# A minibinder against family with sequence similarity 72 member B

The starting design was a 72-residue minibinder that laid its first helix and two loops against family with sequence similarity 72 member B from Electrophorus. All structures here are models, and every verdict on binding is a prediction drawn from them rather than a measurement.

Target sequence: MSTSSFKNKCVSQVNCVYCDSLLCTRGMKAVLLADTEIELFSTDLPPNRTVDFVAGCYSTESCKCKLRDIACLKCGNIVGYHVVAPCKPCLLSCNNGHFWMFNSEAVSTVNRLDASGLNLLLWGDLPELEGSEDESPDSLSEEEYLR

Starting binder: QPPPQRPLSFEEMLHIYERVVEVELEERRAAGEGGAAERFSAEELRRFFRSRFARRLSEEEIERLVAEVAAQ

Folding the sequences together gives this model.
Amino acid sequence: MSTSSFKNKCVSQVNCVYCDSLLCTRGMKAVLLADTEIELFSTDLPPNRTVDFVAGCYSTESCKCKLRDIACLKCGNIVGYHVVAPCKPCLLSCNNGHFWMFNSEAVSTVNRLDASGLNLLLWGDLPELEGSEDESPDSLSEEEYLR
Amino acid sequence: QPPPQRPLSFEEMLHIYERVVEVELEERRAAGEGGAAERFSAEELRRFFRSRFARRLSEEEIERLVAEVAAQ
């Protein structure tokens, strides 16, 4: 089980396929664990300003994760989903730890280039996001959770 | 060619399109054109929905959305 293999993956810009608005600048191509024929682009940066939830949590047949669909705030089309509450088996499985997913059929993507403009930007080249990794206290934190 | 979307209930459409309208108003305010009012009028909403969503929304759905969004 190796999460370090993700550092060599390309960083994608993710746009809504329906209206071309920018949804996310930190996309990672991935496949759904329950069905590897389903391709997704996941991200570690909540797309708060570009998507919002469609009402209603649901679970998949393959696991008990709680999900909510997300829609593009420019055009209203569903573009993916957020894992609101991952089930324990999915947390323990080898994955990239991302909880925001864009359906590859609902988005268009372009691999980003690094600052030189000559090489692909890789996930290993990105600065660490503040708060989410380092703010994983193992216990007793009250209502101070950051989202 | 974009893939088909799953059907949305009216409640889902209303929630999303209220947010879409709020984002559009915020963007217009940030762009500086006419310090757009806090809300669209009903006619402005019809024009917005028709220009942006004519292929996905029927005229009936547009009128229902306008009625709900403009009511507040």

The binder's N-terminal loop ran past target I78, with R6 forming a salt bridge to target D69. Helix 1 set I16, V20 and V23 against a surface including target V54, A71 and L73, while R19 paired with target D52, and E24 and E27 with target K74. A later binder loop met target K74, C75 and N77. Each step mutated the best design so far, called the working design.

## Step 1. V69->I

Binder V69, in helix 3, had no lasting contact with the target. V69->I left an equally good predicted binder and was not kept. Isoleucine also stayed clear of the target, which probably explains the indifference, although binder L8 lost its contact with target I78.

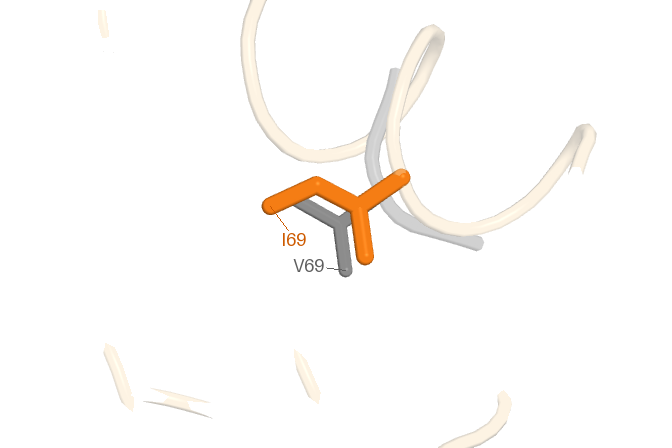
V69->I, with the old side chain gray, the new one orange, and no target residue (blue in the close-ups) near enough to draw. Here and below, any dashes link polar atoms that lie close in one sampled model; a bond that most other predictions lack is treated as absent in the text.

## Step 2. R19->E

Binder R19, in helix 1, formed a salt bridge with target D52 and leaned on L73. Set against the working design, the R19->E variant was inferior in predicted binding. It could not be placed reliably on the target. Reversing the charge presumably turned attraction to D52 into repulsion.

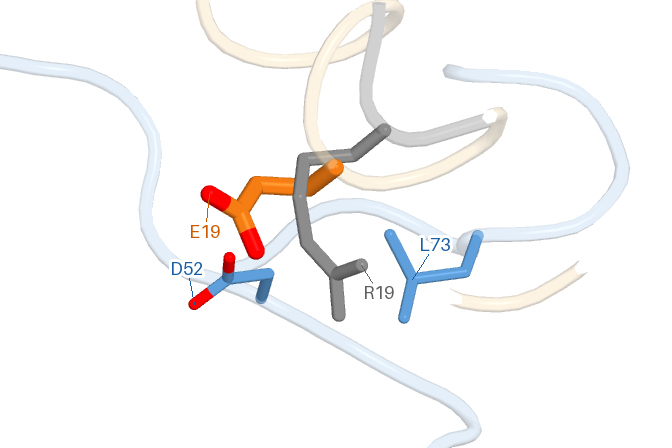
R19->E beside target D52 and L73.

## Step 3. H15->F + I16->R + Y17->M

In helix 1, I16 rested on target V54, A71 and G76, while H15 grazed target D52 and F53, and Y17 grazed C75 and G76. According to the calculations, the combination appeared to compromise binding. No dependable pose emerged. Arginine seems ill suited to the nonpolar seat of I16, but its effect was not isolated.

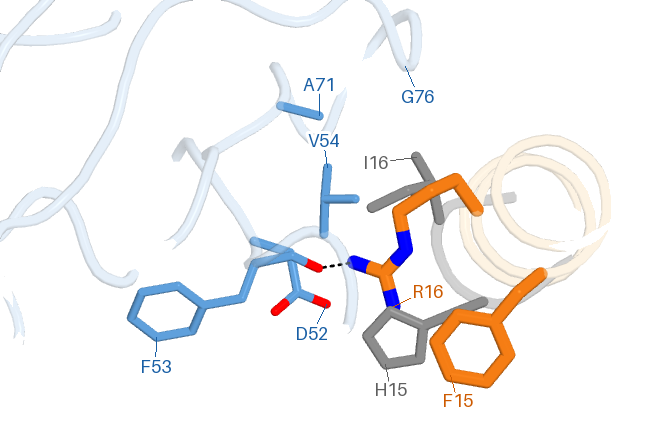
I16->R and H15->F with target D52, F53, V54, A71 and G76.

## Step 4. Q5->L

Binder Q5, in the N-terminal loop, lay against target I78 and hydrogen-bonded to its backbone. On the computed evidence, Q5->L was a large gain for binding, and the variant became the working design.

Leucine gave up the hydrogen bond but nestled among target I78, V79, N103 and A106. Binder Q1 also gained contact with target Y18, including a hydrogen bond to its backbone, and P2 met target V17, while binder E24 lost its salt bridge to K74. Burying leucine in this largely nonpolar site probably anchored the whole terminus.

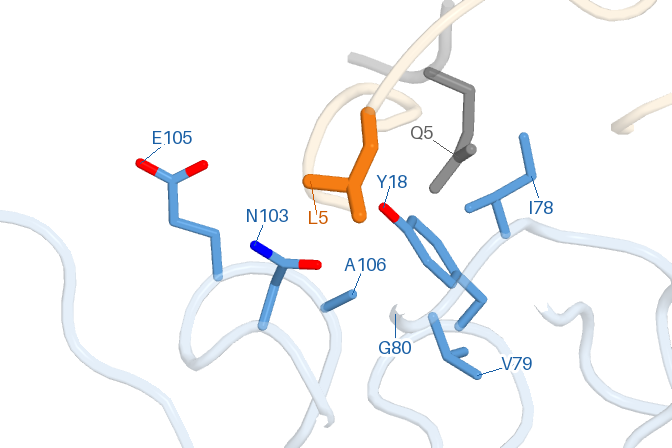
Q5->L among target Y18, I78, V79, N103 and A106.

## Step 5. V23->I

Binder V23, in helix 1, sat against target L73. What V23->I produced was much weaker predicted binding. The variant's placement was uncertain. Isoleucine adds only one carbon, so the fit may be tight, though the contacts do not explain a loss this large.

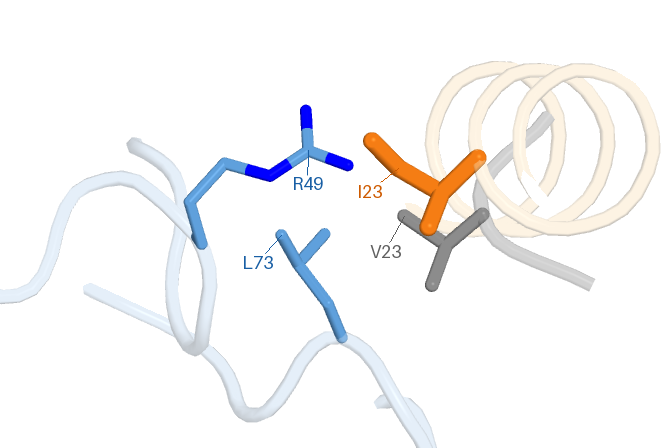
V23->I near target R49 and L73.

## Step 6. R6->Q + E12->K + I16->T

Binder R6 paired with target D69 and touched I78. In helix 1, E12 lay on target V54 and A55, and I16 now met D52, A71 and G76. The three mutations left a far weaker predicted binder, with no trustworthy pose. Removing the charge at position 6, reversing it at 12 and shrinking the nonpolar side chain at 16 could each have contributed.

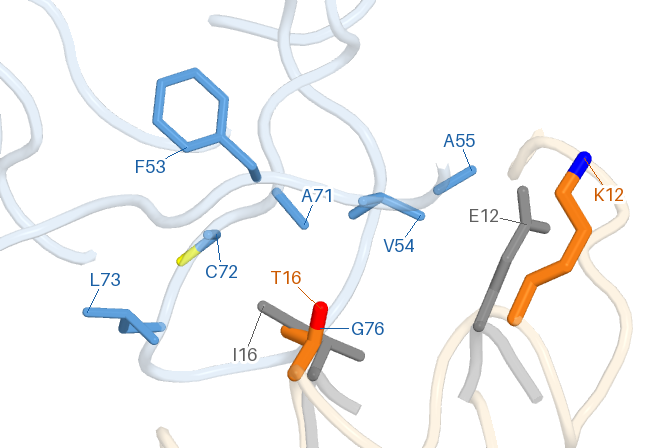
I16->T and E12->K with target V54, A55, A71 and G76.

## Step 7. L8->N + E12->P + V20->E

Binder L8, just before helix 1, touched target I78, while E12 touched V54 and A55, and V20 touched L73. Compared with the working design, this variant's modelled binding was greatly inferior. Its position on the target was unresolved. Polar groups replaced nonpolar ones, and proline can disrupt a helix, so several explanations are plausible.

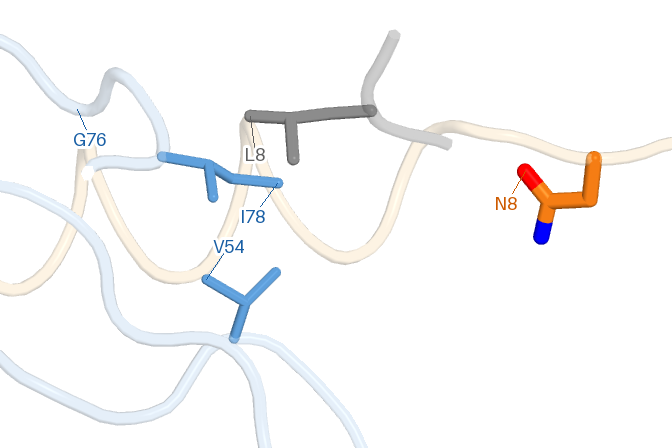
L8->N, laid onto the earlier design's pose, near target V54, G76 and I78.

## Step 8. L5->R + V20->I + V23->A

Binder L5 occupied the site around target I78 and V79, and both valines rested on L73. In the models, these mutations appeared to compromise binding severely.

R5 only brushed target N77, and binder Q1 and P2 lost their hold on target Y18 and V17. I20 kept the L73 contact, A23 did not, and binder I16 regained target V54. The terminal anchor seems to have come loose, although the shorter side chain at 23 may also have mattered.

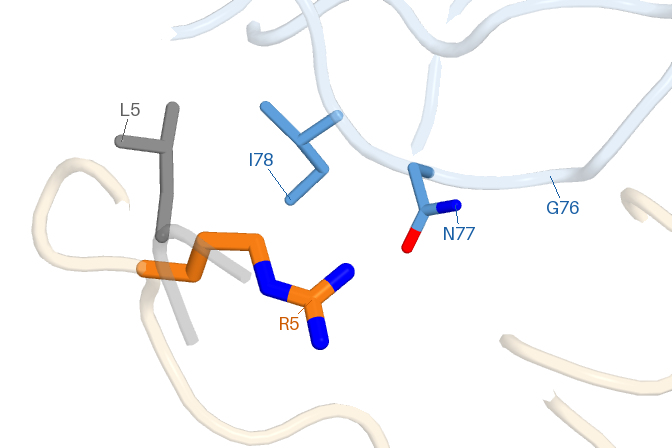
L5->R near target G76, N77 and I78, with the old binder laid onto the new pose.

## Step 9. L5->K

Binder L5, seated among target I78, V79, N103 and A106, was here changed alone. L5->K amounted to a large loss for predicted binding. No reliable pose was found. Since leucine outperformed both glutamine and lysine, and arginine had left the site, the likely preference is for a hydrophobic side chain.

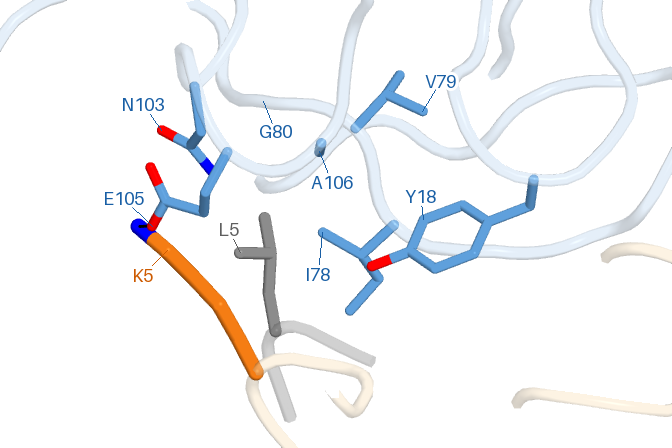
L5->K among target Y18, I78, V79, N103 and A106.

## Step 10. P3->M + L8->I + V20->N

The backbone of binder P3 hydrogen-bonded to target Y18, while L8 touched I78 and V20 touched L73. Together the mutations produced much weaker computed binding, and the complex could not be modelled with confidence. A floppier terminus, altered branching at position 8 or an amide against L73 might be responsible.

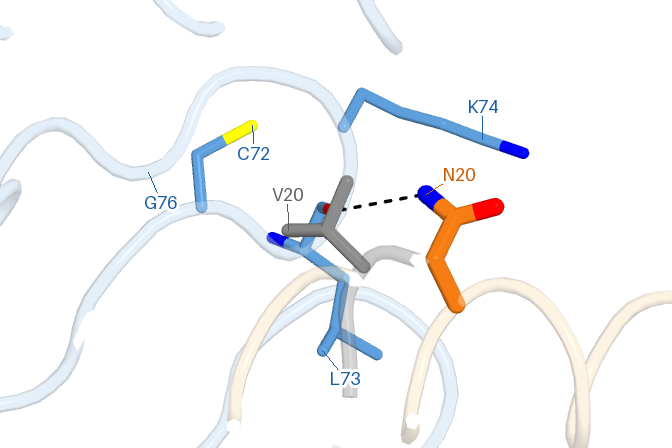
V20->N beside target C72, L73, K74 and G76.

## Step 11. E18->R + R55->Q + R56->Q

Binder E18, in helix 1, and R55, in the later loop, made no persistent target contact, whereas R56 lay against target N77 and hydrogen-bonded to it. The combination left a stronger predicted binder, and all three mutations were carried forward.

R18 and Q55 stayed off the target, and Q56 hydrogen-bonded to the backbone of target C75. Binder E27 gained packing against target K74, while Q1 lost its hydrogen bond to Y18. Less positive charge in the loop may suit the neighbourhood of K74, but no single mutation can be credited.

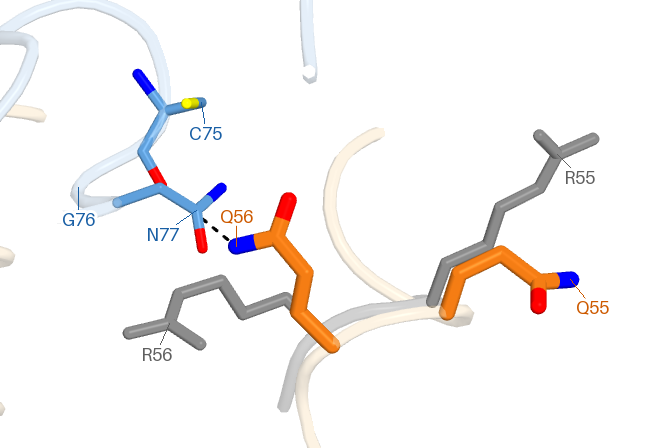
R56->Q and R55->Q near target C75, G76 and N77.

## Step 12. R6->N

Binder R6 bridged to target D69 and lay along I78. Against the new working design, the R6->N variant was far inferior in predicted binding. Asparagine made no stable contact, the pose shifted, and binder Q1, P2 and P3 let go of target Y18 and V17. The long, charged arginine apparently helped hold the terminus in place.

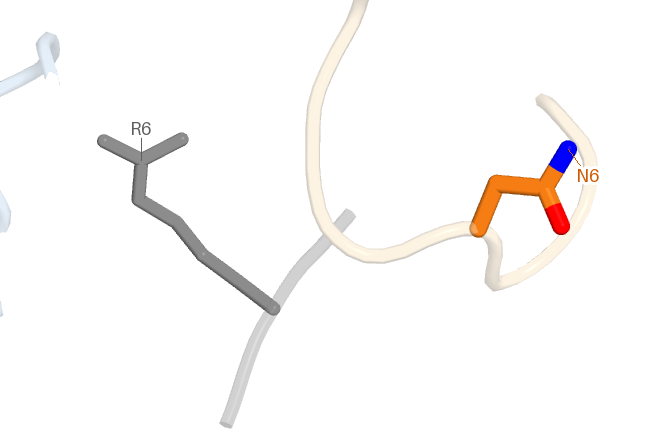
R6->N, with the old binder laid onto the new pose and no target residue near enough to draw.

## Step 13. P4->L + L8->F + V20->F

Binder P4 skimmed target Y18, L8 touched I78, and V20 touched L73. By the calculations, this set appeared to compromise binding badly, leaving the pose in doubt. The aromatic rings may have crowded sites that fitted smaller side chains, though the lost proline offers another explanation.

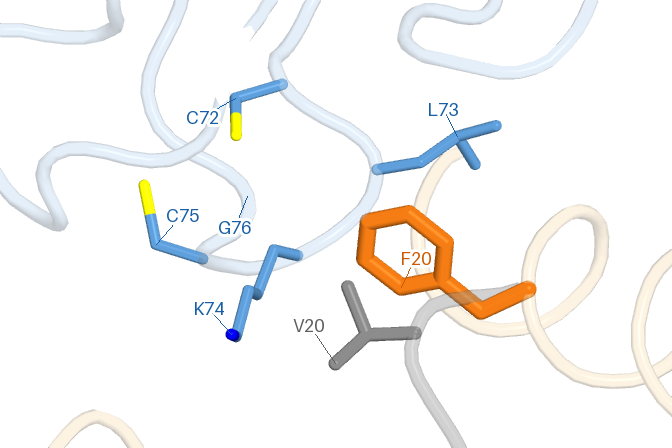
V20->F beside target L73, K74, C75 and G76.

## Step 14. R6->Y

Binder R6, the partner of target D69 and I78, was again changed alone. R6->Y was a heavy loss for modelled binding, and no convincing pose remained. Tyrosine offers bulk but, like asparagine and glutamine, cannot form the salt bridge, suggesting that the charge mattered.

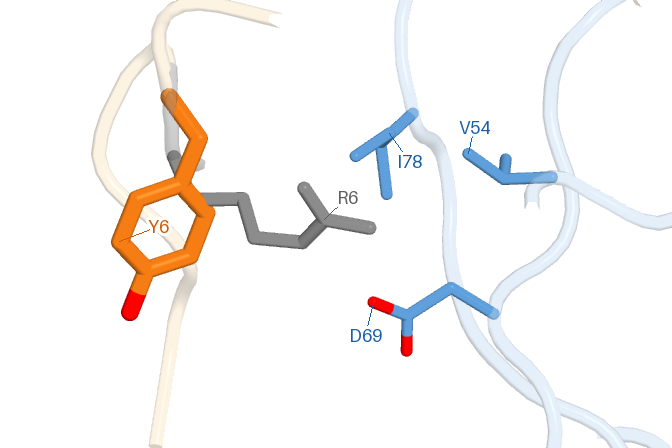
R6->Y near target V54, D69 and I78.

## Step 15. F53->D

Binder F53, in the later loop, rested on target C75. F53->D produced essentially unaltered predicted binding and was not adopted.

Aspartate made no lasting contact. Binder Y17 lost a hydrogen bond to the target C75 backbone and E27 its packing against K74, but E24 regained its K74 salt bridge and binder A54 reached target Y18. Either these changes balanced or the ring had contributed little.

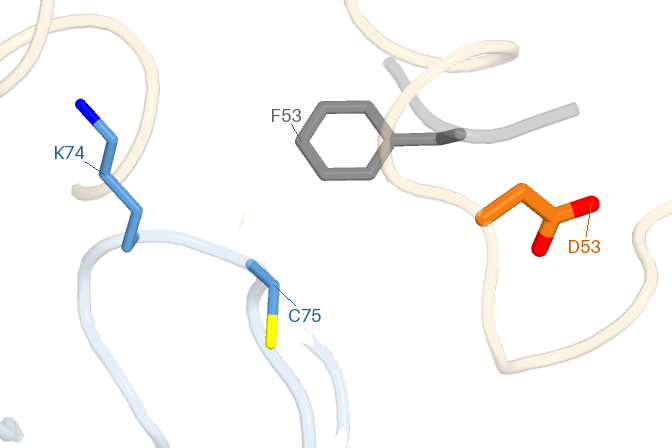
F53->D beside target K74 and C75.

## Step 16. F53->P

The same binder phenylalanine, lying on target C75, was replaced with proline. F53->P left a stronger predicted binder and was kept.

P53 fitted against target Y18, C19 and C75, and its backbone hydrogen-bonded to N77. Binder P2 and A54 gained contact with target Y18, and binder R52 no longer sat close to the like charge of K74. Binder Y17, E24 and E27 changed as in the aspartate variant, so those shifts probably do not explain the gain. More likely, proline's compact, rigid ring seated the loop more snugly.

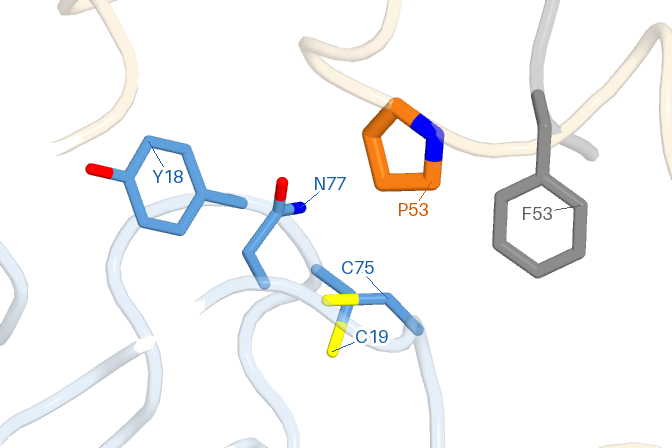
F53->P with target Y18, C19, C75 and N77, the old binder laid onto the new pose.

## The final design and what the target favors

The best design carried Q5->L + E18->R + F53->P + R55->Q + R56->Q. It had a confidently modelled interface and was predicted to bind far better than the start.

Final binder: QPPPLRPLSFEEMLHIYRRVVEVELEERRAAGEGGAAERFSAEELRRFFRSRPAQQLSEEEIERLVAEVAAQ

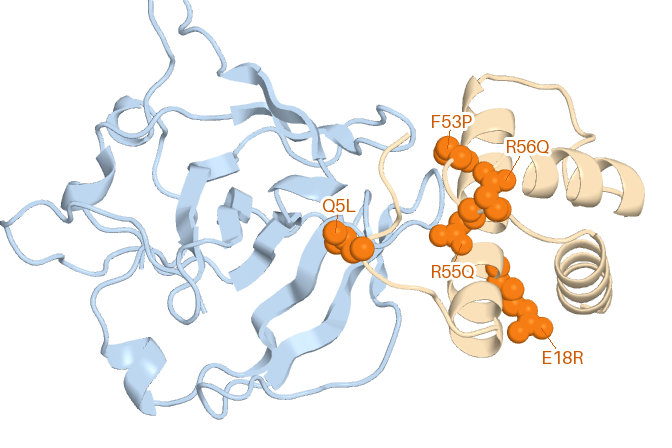
The final complex, with the target pale blue, the binder pale orange and the side chains that differ from the start as orange spheres.

The predictions favor an N-terminal loop anchored by a hydrophobic leucine at binder position 5, against target I78 and V79, and by arginine at 6, paired with target D69. Along helix 1, they favor arginine at 19 for target D52 and valine at 23 against L73. Moderately sized nonpolar residues at 8, 16 and 20 also seem suitable, although these were changed only in combinations. In the later loop, proline at 53 is preferred against target Y18, C19 and C75, and glutamines at 55 and 56 helped as a set with arginine at 18.

The models argue against a charge at binder position 5, a neutral residue at 6, an acid at 19 and even slight enlargement at 23.